The target is a bacterial acylphosphatase: MAGPADARGHPGDGGHDVGDGGTRAVRLEVRGHVQGVGFRWFVREKARRWGCQGWVRNHPDGTVLIVVRGESHQVGGLLEDVRRGPPGARVDAIHEHPAHDDDFPHPFEIRKDR

The starting antibody Fv, numbered sequentially along its heavy (H:) and light (L:) chains: VH: QVQLVQSGAEVKKPGSSVKVSCKASGGSYSSYALSWVRQAPGQGLEWMGWIVILDGNSNYAQKFQGRVIITADESSNTAYMELNSLKSEDTAVYYCAKTDHFETIKGGKPHFPYRVIWGQGTMVTVSS VL: DIVLTQTPLSLPVSLGDQASISCRSSQSVLNGFGYNSLHWYLQKPGQSPKLLIYKASNRQSGVPDRFSGSGSGTDFTLKISRVEAEDLGVYFCSQEDYGGRYTFGAGTKLELK

A model of the two together, with the target as the first chain:
Amino acid sequence: MAGPADARGHPGDGGHDVGDGGTRAVRLEVRGHVQGVGFRWFVREKARRWGCQGWVRNHPDGTVLIVVRGESHQVGGLLEDVRRGPPGARVDAIHEHPAHDDDFPHPFEIRKDR
Amino acid sequence: QVQLVQSGAEVKKPGSSVKVSCKASGGSYSSYALSWVRQAPGQGLEWMGWIVILDGNSNYAQKFQGRVIITADESSNTAYMELNSLKSEDTAVYYCAKTDHFETIKGGKPHFPYRVIWGQGTMVTVSS
Amino acid sequence: DIVLTQTPLSLPVSLGDQASISCRSSQSVLNGFGYNSLHWYLQKPGQSPKLLIYKASNRQSGVPDRFSGSGSGTDFTLKISRVEAEDLGVYFCSQEDYGGRYTFGAGTKLELK
Repeated sequence: MAGPADARGHPGDGGHDVGDGGTRAVRLEVRGHVQGVGFRWFVREKARRWGCQGWVRNHPDGTVLIVVRGESHQVGGLLEDVRRGPPGARVDAIHEHPAHDDDFPHPFEIRKDR
Repeated sequence: QVQLVQSGAEVKKPGSSVKVSCKASGGSYSSYALSWVRQAPGQGLEWMGWIVILDGNSNYAQKFQGRVIITADESSNTAYMELNSLKSEDTAVYYCAKTDHFETIKGGKPHFPYRVIWGQGTMVTVSS
Repeated sequence: DIVLTQTPLSLPVSLGDQASISCRSSQSVLNGFGYNSLHWYLQKPGQSPKLLIYKASNRQSGVPDRFSGSGSGTDFTLKISRVEAEDLGVYFCSQEDYGGRYTFGAGTKLELK
């Protein structure tokens, strides 16, 4: 799972095109006290400020699902915002999953609950 | 605590198909991917593909594209792998595996555990 | 697909020896979240693989401290400081790329001389 921004972020070894640079896409499942606290609006606002594409929704199990694509630093910045969450939220864990053939709308949007 | 229980061994003829099931029990299954991995006798591991049980999103290894169909039934927490047009080289143990990449947030310091659970394996023998 | 090359493929040892197994990736496995998506498994005869080391250097719970993993980017090493009989079997490295695609090394059989 992602930690702080990549400390190695220096060019020169081709790392940007081998799993570490350029565009990133990911599914994030956020667990904790995260529904009913403005979390989806918070995520949309932050994602749009970073320039990320994708969407966020509530899941019936009490979690928030974020599907996001952007440059590595944009996705990393959003992840740091998500770790903090809005006032009233408490983020306990974030599960990362690959995003394959997902839809990534621009601008970033809130989707209807499933 | 989480267990993956697979269907029983199968003996198949060349040209036929096999469908192996993998039922997950315990824990939350919201967003994780369930992979299928095979191992021919005396050989290494080959990843075949995965599926997210929640929404059916899937990804296939190029080698198996067009021959494998991975599906899921969210209501029963079960994934399936169907391999078509069987040949003798498809004789292998077929495993399902669940991986979970996550972080826990406590005191502002992230911790990045990784978990993997393997099913018990399903032997598929293809012989004429 | 990322190719993982393990060396050696067979590693004869005596009990008490140090063992060292290499895994080289054709592309960097350091992801944009700051960790190496490279893991080590031990598979004993008749069993499913068992996770030993995750994200290059972290021991799984219950794994003895004689096992250590190191490396970053493309070059990774698993070391066993003092081989015991229970350590015999086949060791695999694995990786997950950005697209969620997995590959495995061919394996290293750790066996008695």

All structures and binding changes here are computed predictions, unconfirmed by measurement.

The first design swaps N to W at position H:57 and L to W at position L:30, and it ranks far worse than the starting template. H:N57 hydrogen-bonds to the backbone of target H100, while L:L30 only grazes target G19 and D20. The bulky tryptophans leave no reliable pose, so neither can be singled out.

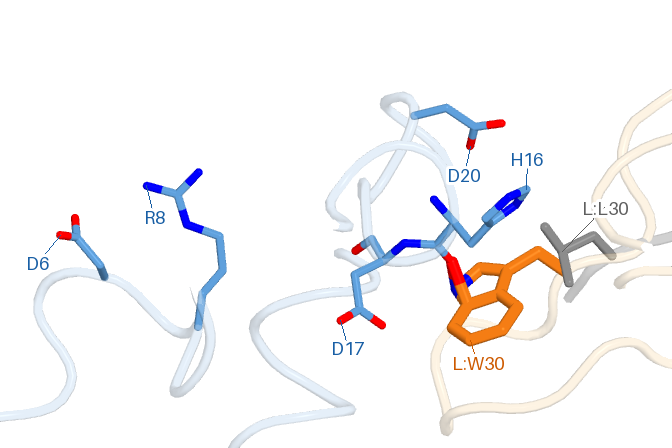
L to W at position L:30 near target H16, D17 and D20, with the old side chain gray, the new one orange and the target blue. Only one of the repeated predictions is pictured each time, with dashes for its possible hydrogen bonds; the discussion ignores those that don't recur across predictions.

Swapping A to P at position H:33, in CDR-H1, ranks better. Alanine scarcely reaches target H97, whereas proline packs against both H97 and P98 in a shifted pose. Its ring probably fills more space and stiffens the loop. This design becomes the template.

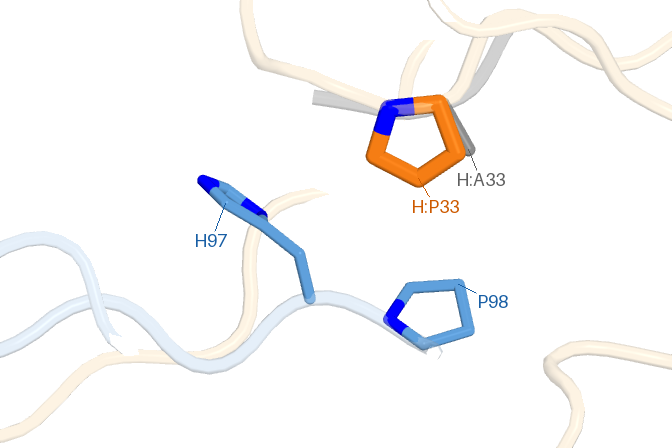
A to P at position H:33, with target H97 and P98.

With S to T at position H:30 and S to R at position L:28, the design ranks better and becomes the template. Either residue at H:30 just brushes target H59. L:S28 has no steady partner, but arginine reaches the edge of target D17. Charge attraction may help, though these faint contacts explain little and the swaps share the credit.

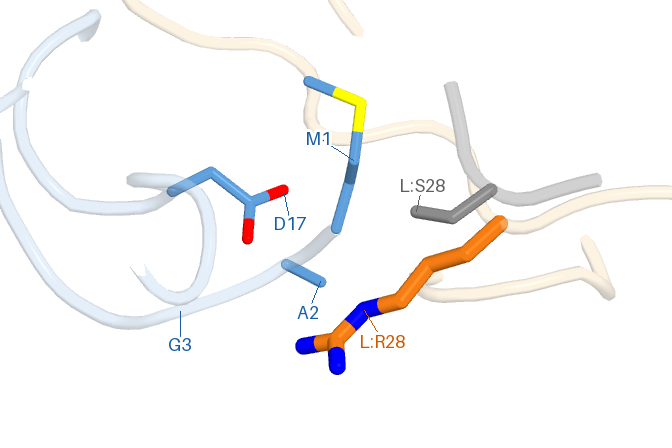
S to R at position L:28, with target M1, A2, G3 and D17.

Y to D at position L:98, in CDR-L3, ranks far worse. The tyrosine lies against target R24. Aspartate might seem a good partner for arginine, but the antibody adopts a different pose, with L:D98 only skimming target H59 and R114. The ring's broad surface appears to matter more than an opposite charge.

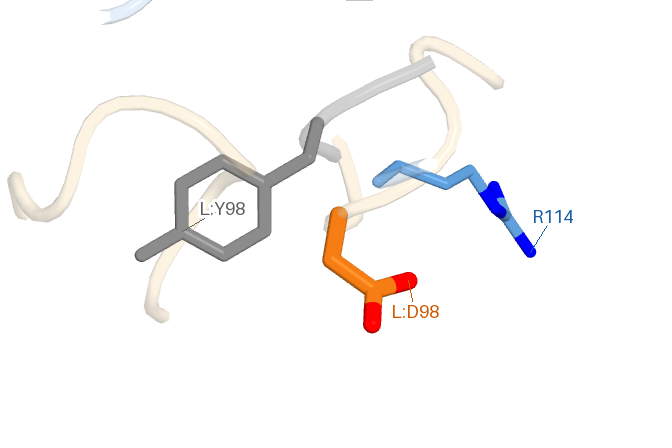
Y to D at position L:98, with target R114 and the old binder overlaid on the new pose.

Combining P to A at position H:33 with R to L at position L:28 gives a design that ranks far worse. Alanine keeps the packing on target P98 but loses H97, and leucine gives up the light contact with target D17. Neighboring H:Y32 also lets go of target H95 and H97. This fits the earlier benefit of proline, though both swaps may contribute.

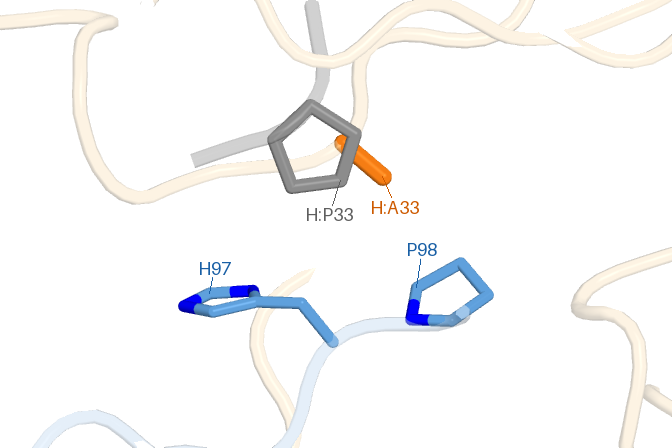
P to A at position H:33, with target H97 and P98.

The next design, S to T at position H:31 with H to S at position H:101, ranks better. Threonine keeps serine's hydrogen bond to target E29 and adds packing on H59, plausibly through its extra methyl group. H:101 still bonds to target E96 backbone to backbone, which needs no large side chain. H:T104 also gains a hydrogen bond to the backbone of target D92. Both swaps enter the template, their separate effects unknown.

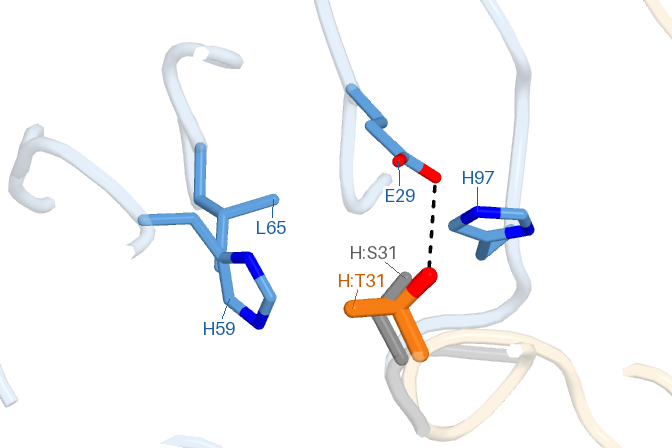
S to T at position H:31, with target E29, H59, L65 and H97.

After N to D at position L:31, in CDR-L1, the design ranks far worse. Asparagine sits lightly by target R24. Aspartate gains a backbone hydrogen bond there but presses against target E96, putting two negative charges together. Repulsion is a likely cause, and the shifted pose also costs heavy-chain contacts with target R27, H59 and D92.

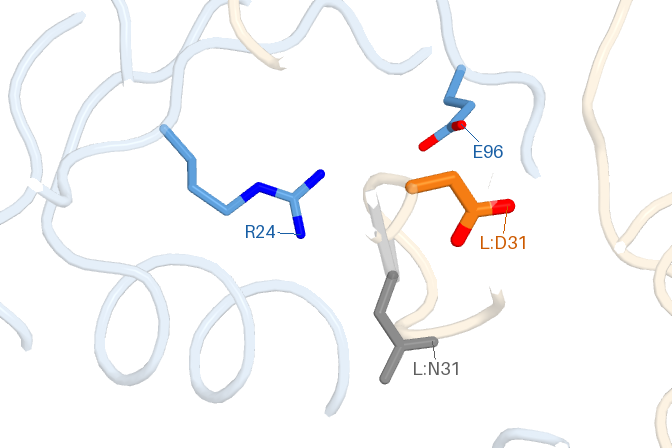
N to D at position L:31, with target R24 and E96 and the old binder overlaid on the new pose.

T to I at position H:31 together with G to V at position L:32 ranks far worse. Isoleucine lacks the hydroxyl that bonds to target E29, and valine adds bulk where glycine skirts target R24 and E96. No dependable pose emerges, so the cause stays uncertain.

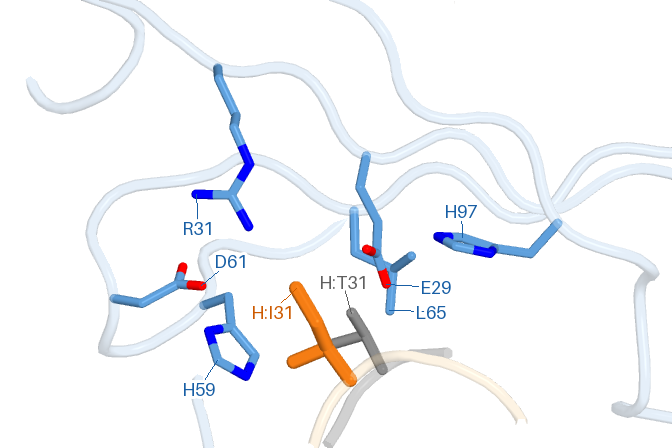
T to I at position H:31, with target E29, H59 and H97.

A design with S to H at position H:28 and I to L at position H:105 ranks worse. Neither residue at H:28 holds a steady contact. In CDR-H3, H:I105 hardly meets target D92, while leucine bonds to its backbone and packs on target R83, V91 and I94. Meanwhile L:R28 loses the salt bridge it makes with target D17 in the template, which may outweigh the local gain.

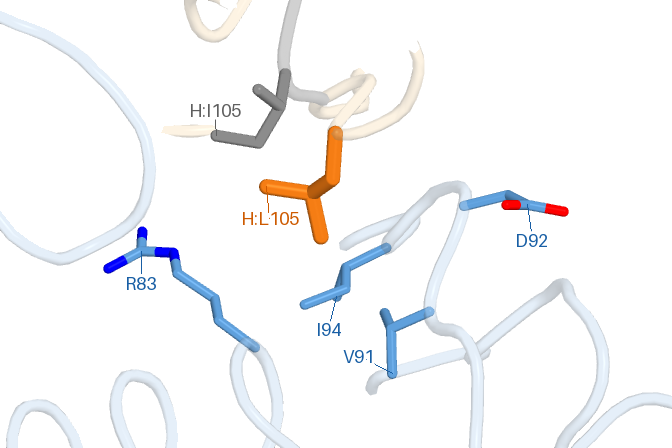
I to L at position H:105, with target R83, V91, D92 and I94.

Pairing S to H at position H:28 with T to I at position H:31 ranks far worse. This time the histidine packs on target D61 and hydrogen-bonds to it. Isoleucine rests on target E29 and L65, without threonine's bond to E29 or packing on H59. H:L54 also leaves H59, and the L:R28 salt bridge breaks. The new contacts seem a poor trade.

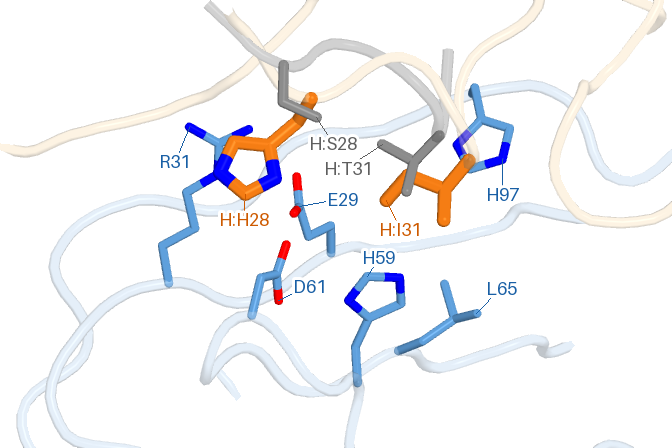
T to I at position H:31 and S to H at position H:28, with target E29, H59, D61 and L65.

Swapping G to F at position L:34 and Y to N at position L:35 makes the design rank worse. Glycine only grazes target H16, whereas phenylalanine settles among target V26, L28, V75, L79 and E96. L:35 exchanges packing on target P11 for V18. Despite the added hydrophobic contact, CDR-L1 loses its salt bridge to target D17, perhaps because the loop has to rearrange.

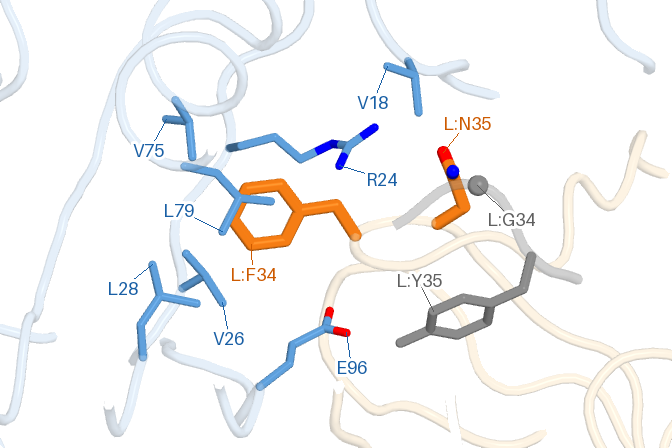
G to F at position L:34 and Y to N at position L:35, with target V18, V26, L79 and E96 and the old binder overlaid on the new pose.

With T to A at position H:104 and R to T at position L:28, the design ranks worse. Alanine cannot make the hydroxyl bond to the backbone of target D92, and the short, neutral threonine loses target D17. H:I105 gains contacts with target R83, D92 and I94, apparently too little to offset the two lost polar links.

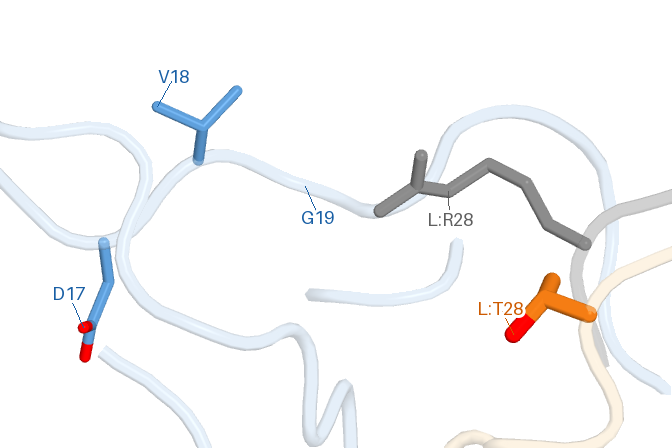
R to T at position L:28, with target D17, V18 and G19.

K to R at position H:109 plus N to E at position L:58, in CDR-L2, ranks far worse. Neither position touches the target steadily before or after. The pose shifts, but the contacts do not explain the drop.

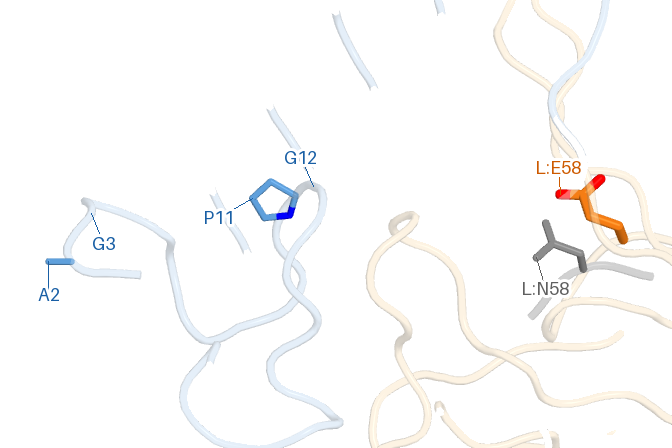
N to E at position L:58, with target A2, G3, P11 and G12.

Two CDR-H3 swaps, F to S at position H:102 and H to I at position H:111, rank far worse. Serine still meets target H95, though with much less surface than phenylalanine, and H:111 has no steady partner either way. The links from H:T104 to target D92 and L:R28 to target D17 both disappear. Either swap could be unsettling the loop.

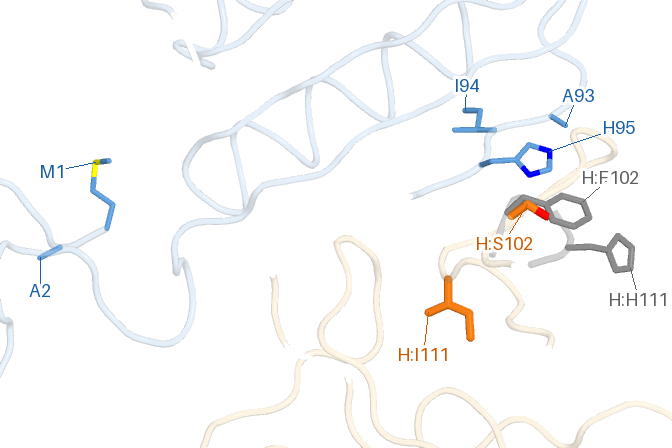
F to S at position H:102 and H to I at position H:111, with target A93, I94 and H95.

On its own, T to I at position H:31 ranks worse. Isoleucine packs on target E29 but loses the hydrogen bond and the contact with target H59. This suggests the hydroxyl matters. The drop is smaller than in either paired design containing this swap, so the partner swaps probably add to those losses.

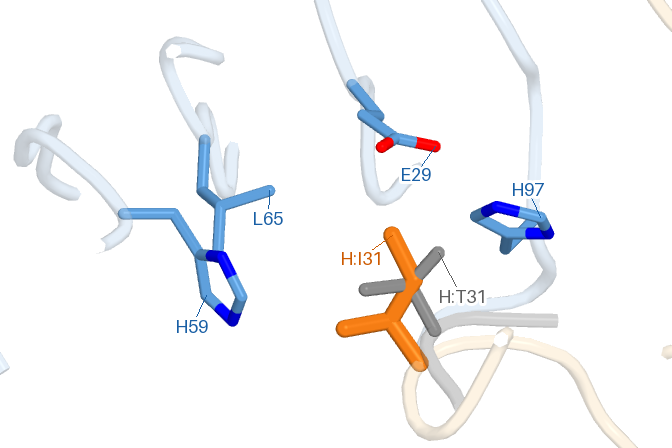
T to I at position H:31, with target E29, H59, L65 and H97.

The best design is the template carrying H:T30, H:T31, H:P33, H:S101 and L:R28. It ranks far better than the start and has a confidently predicted interface.

Its sequence: VH: QVQLVQSGAEVKKPGSSVKVSCKASGGSYTTYPLSWVRQAPGQGLEWMGWIVILDGNSNYAQKFQGRVIITADESSNTAYMELNSLKSEDTAVYYCAKTDSFETIKGGKPHFPYRVIWGQGTMVTVSS VL: DIVLTQTPLSLPVSLGDQASISCRSSQRVLNGFGYNSLHWYLQKPGQSPKLLIYKASNRQSGVPDRFSGSGSGTDFTLKISRVEAEDLGVYFCSQEDYGGRYTFGAGTKLELK

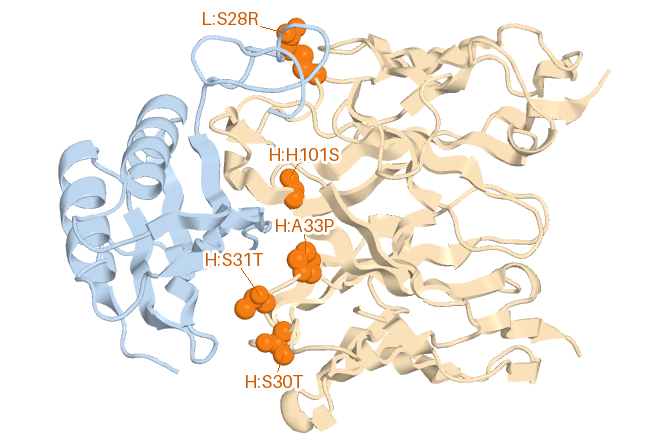
The whole final complex, with the target pale blue, the binder pale orange and the changed side chains as orange spheres.

The predictions favor a binder that follows the target's strand from D92 to H97. CDR-H3 pairs with its backbone through H:S101 and H:E103, with an aromatic H:F102 on target H95, a hydroxyl at H:104 for the D92 backbone and an acid at H:103 for target R83. CDR-H1 does best with proline at H:33 against target P98 and a small hydroxyl side chain at H:31 for target E29. CDR-H2 contributes H:W50 on target P98 and H100, and H:D55 opposite target R27.

On the light chain, the predictions favor tyrosine at L:98 against target R24 and, less certainly, arginine at L:28 for target D17. They disfavor aspartate at L:31 or L:98, isoleucine at H:31, and added hydrophobic packing that comes at the expense of existing polar links.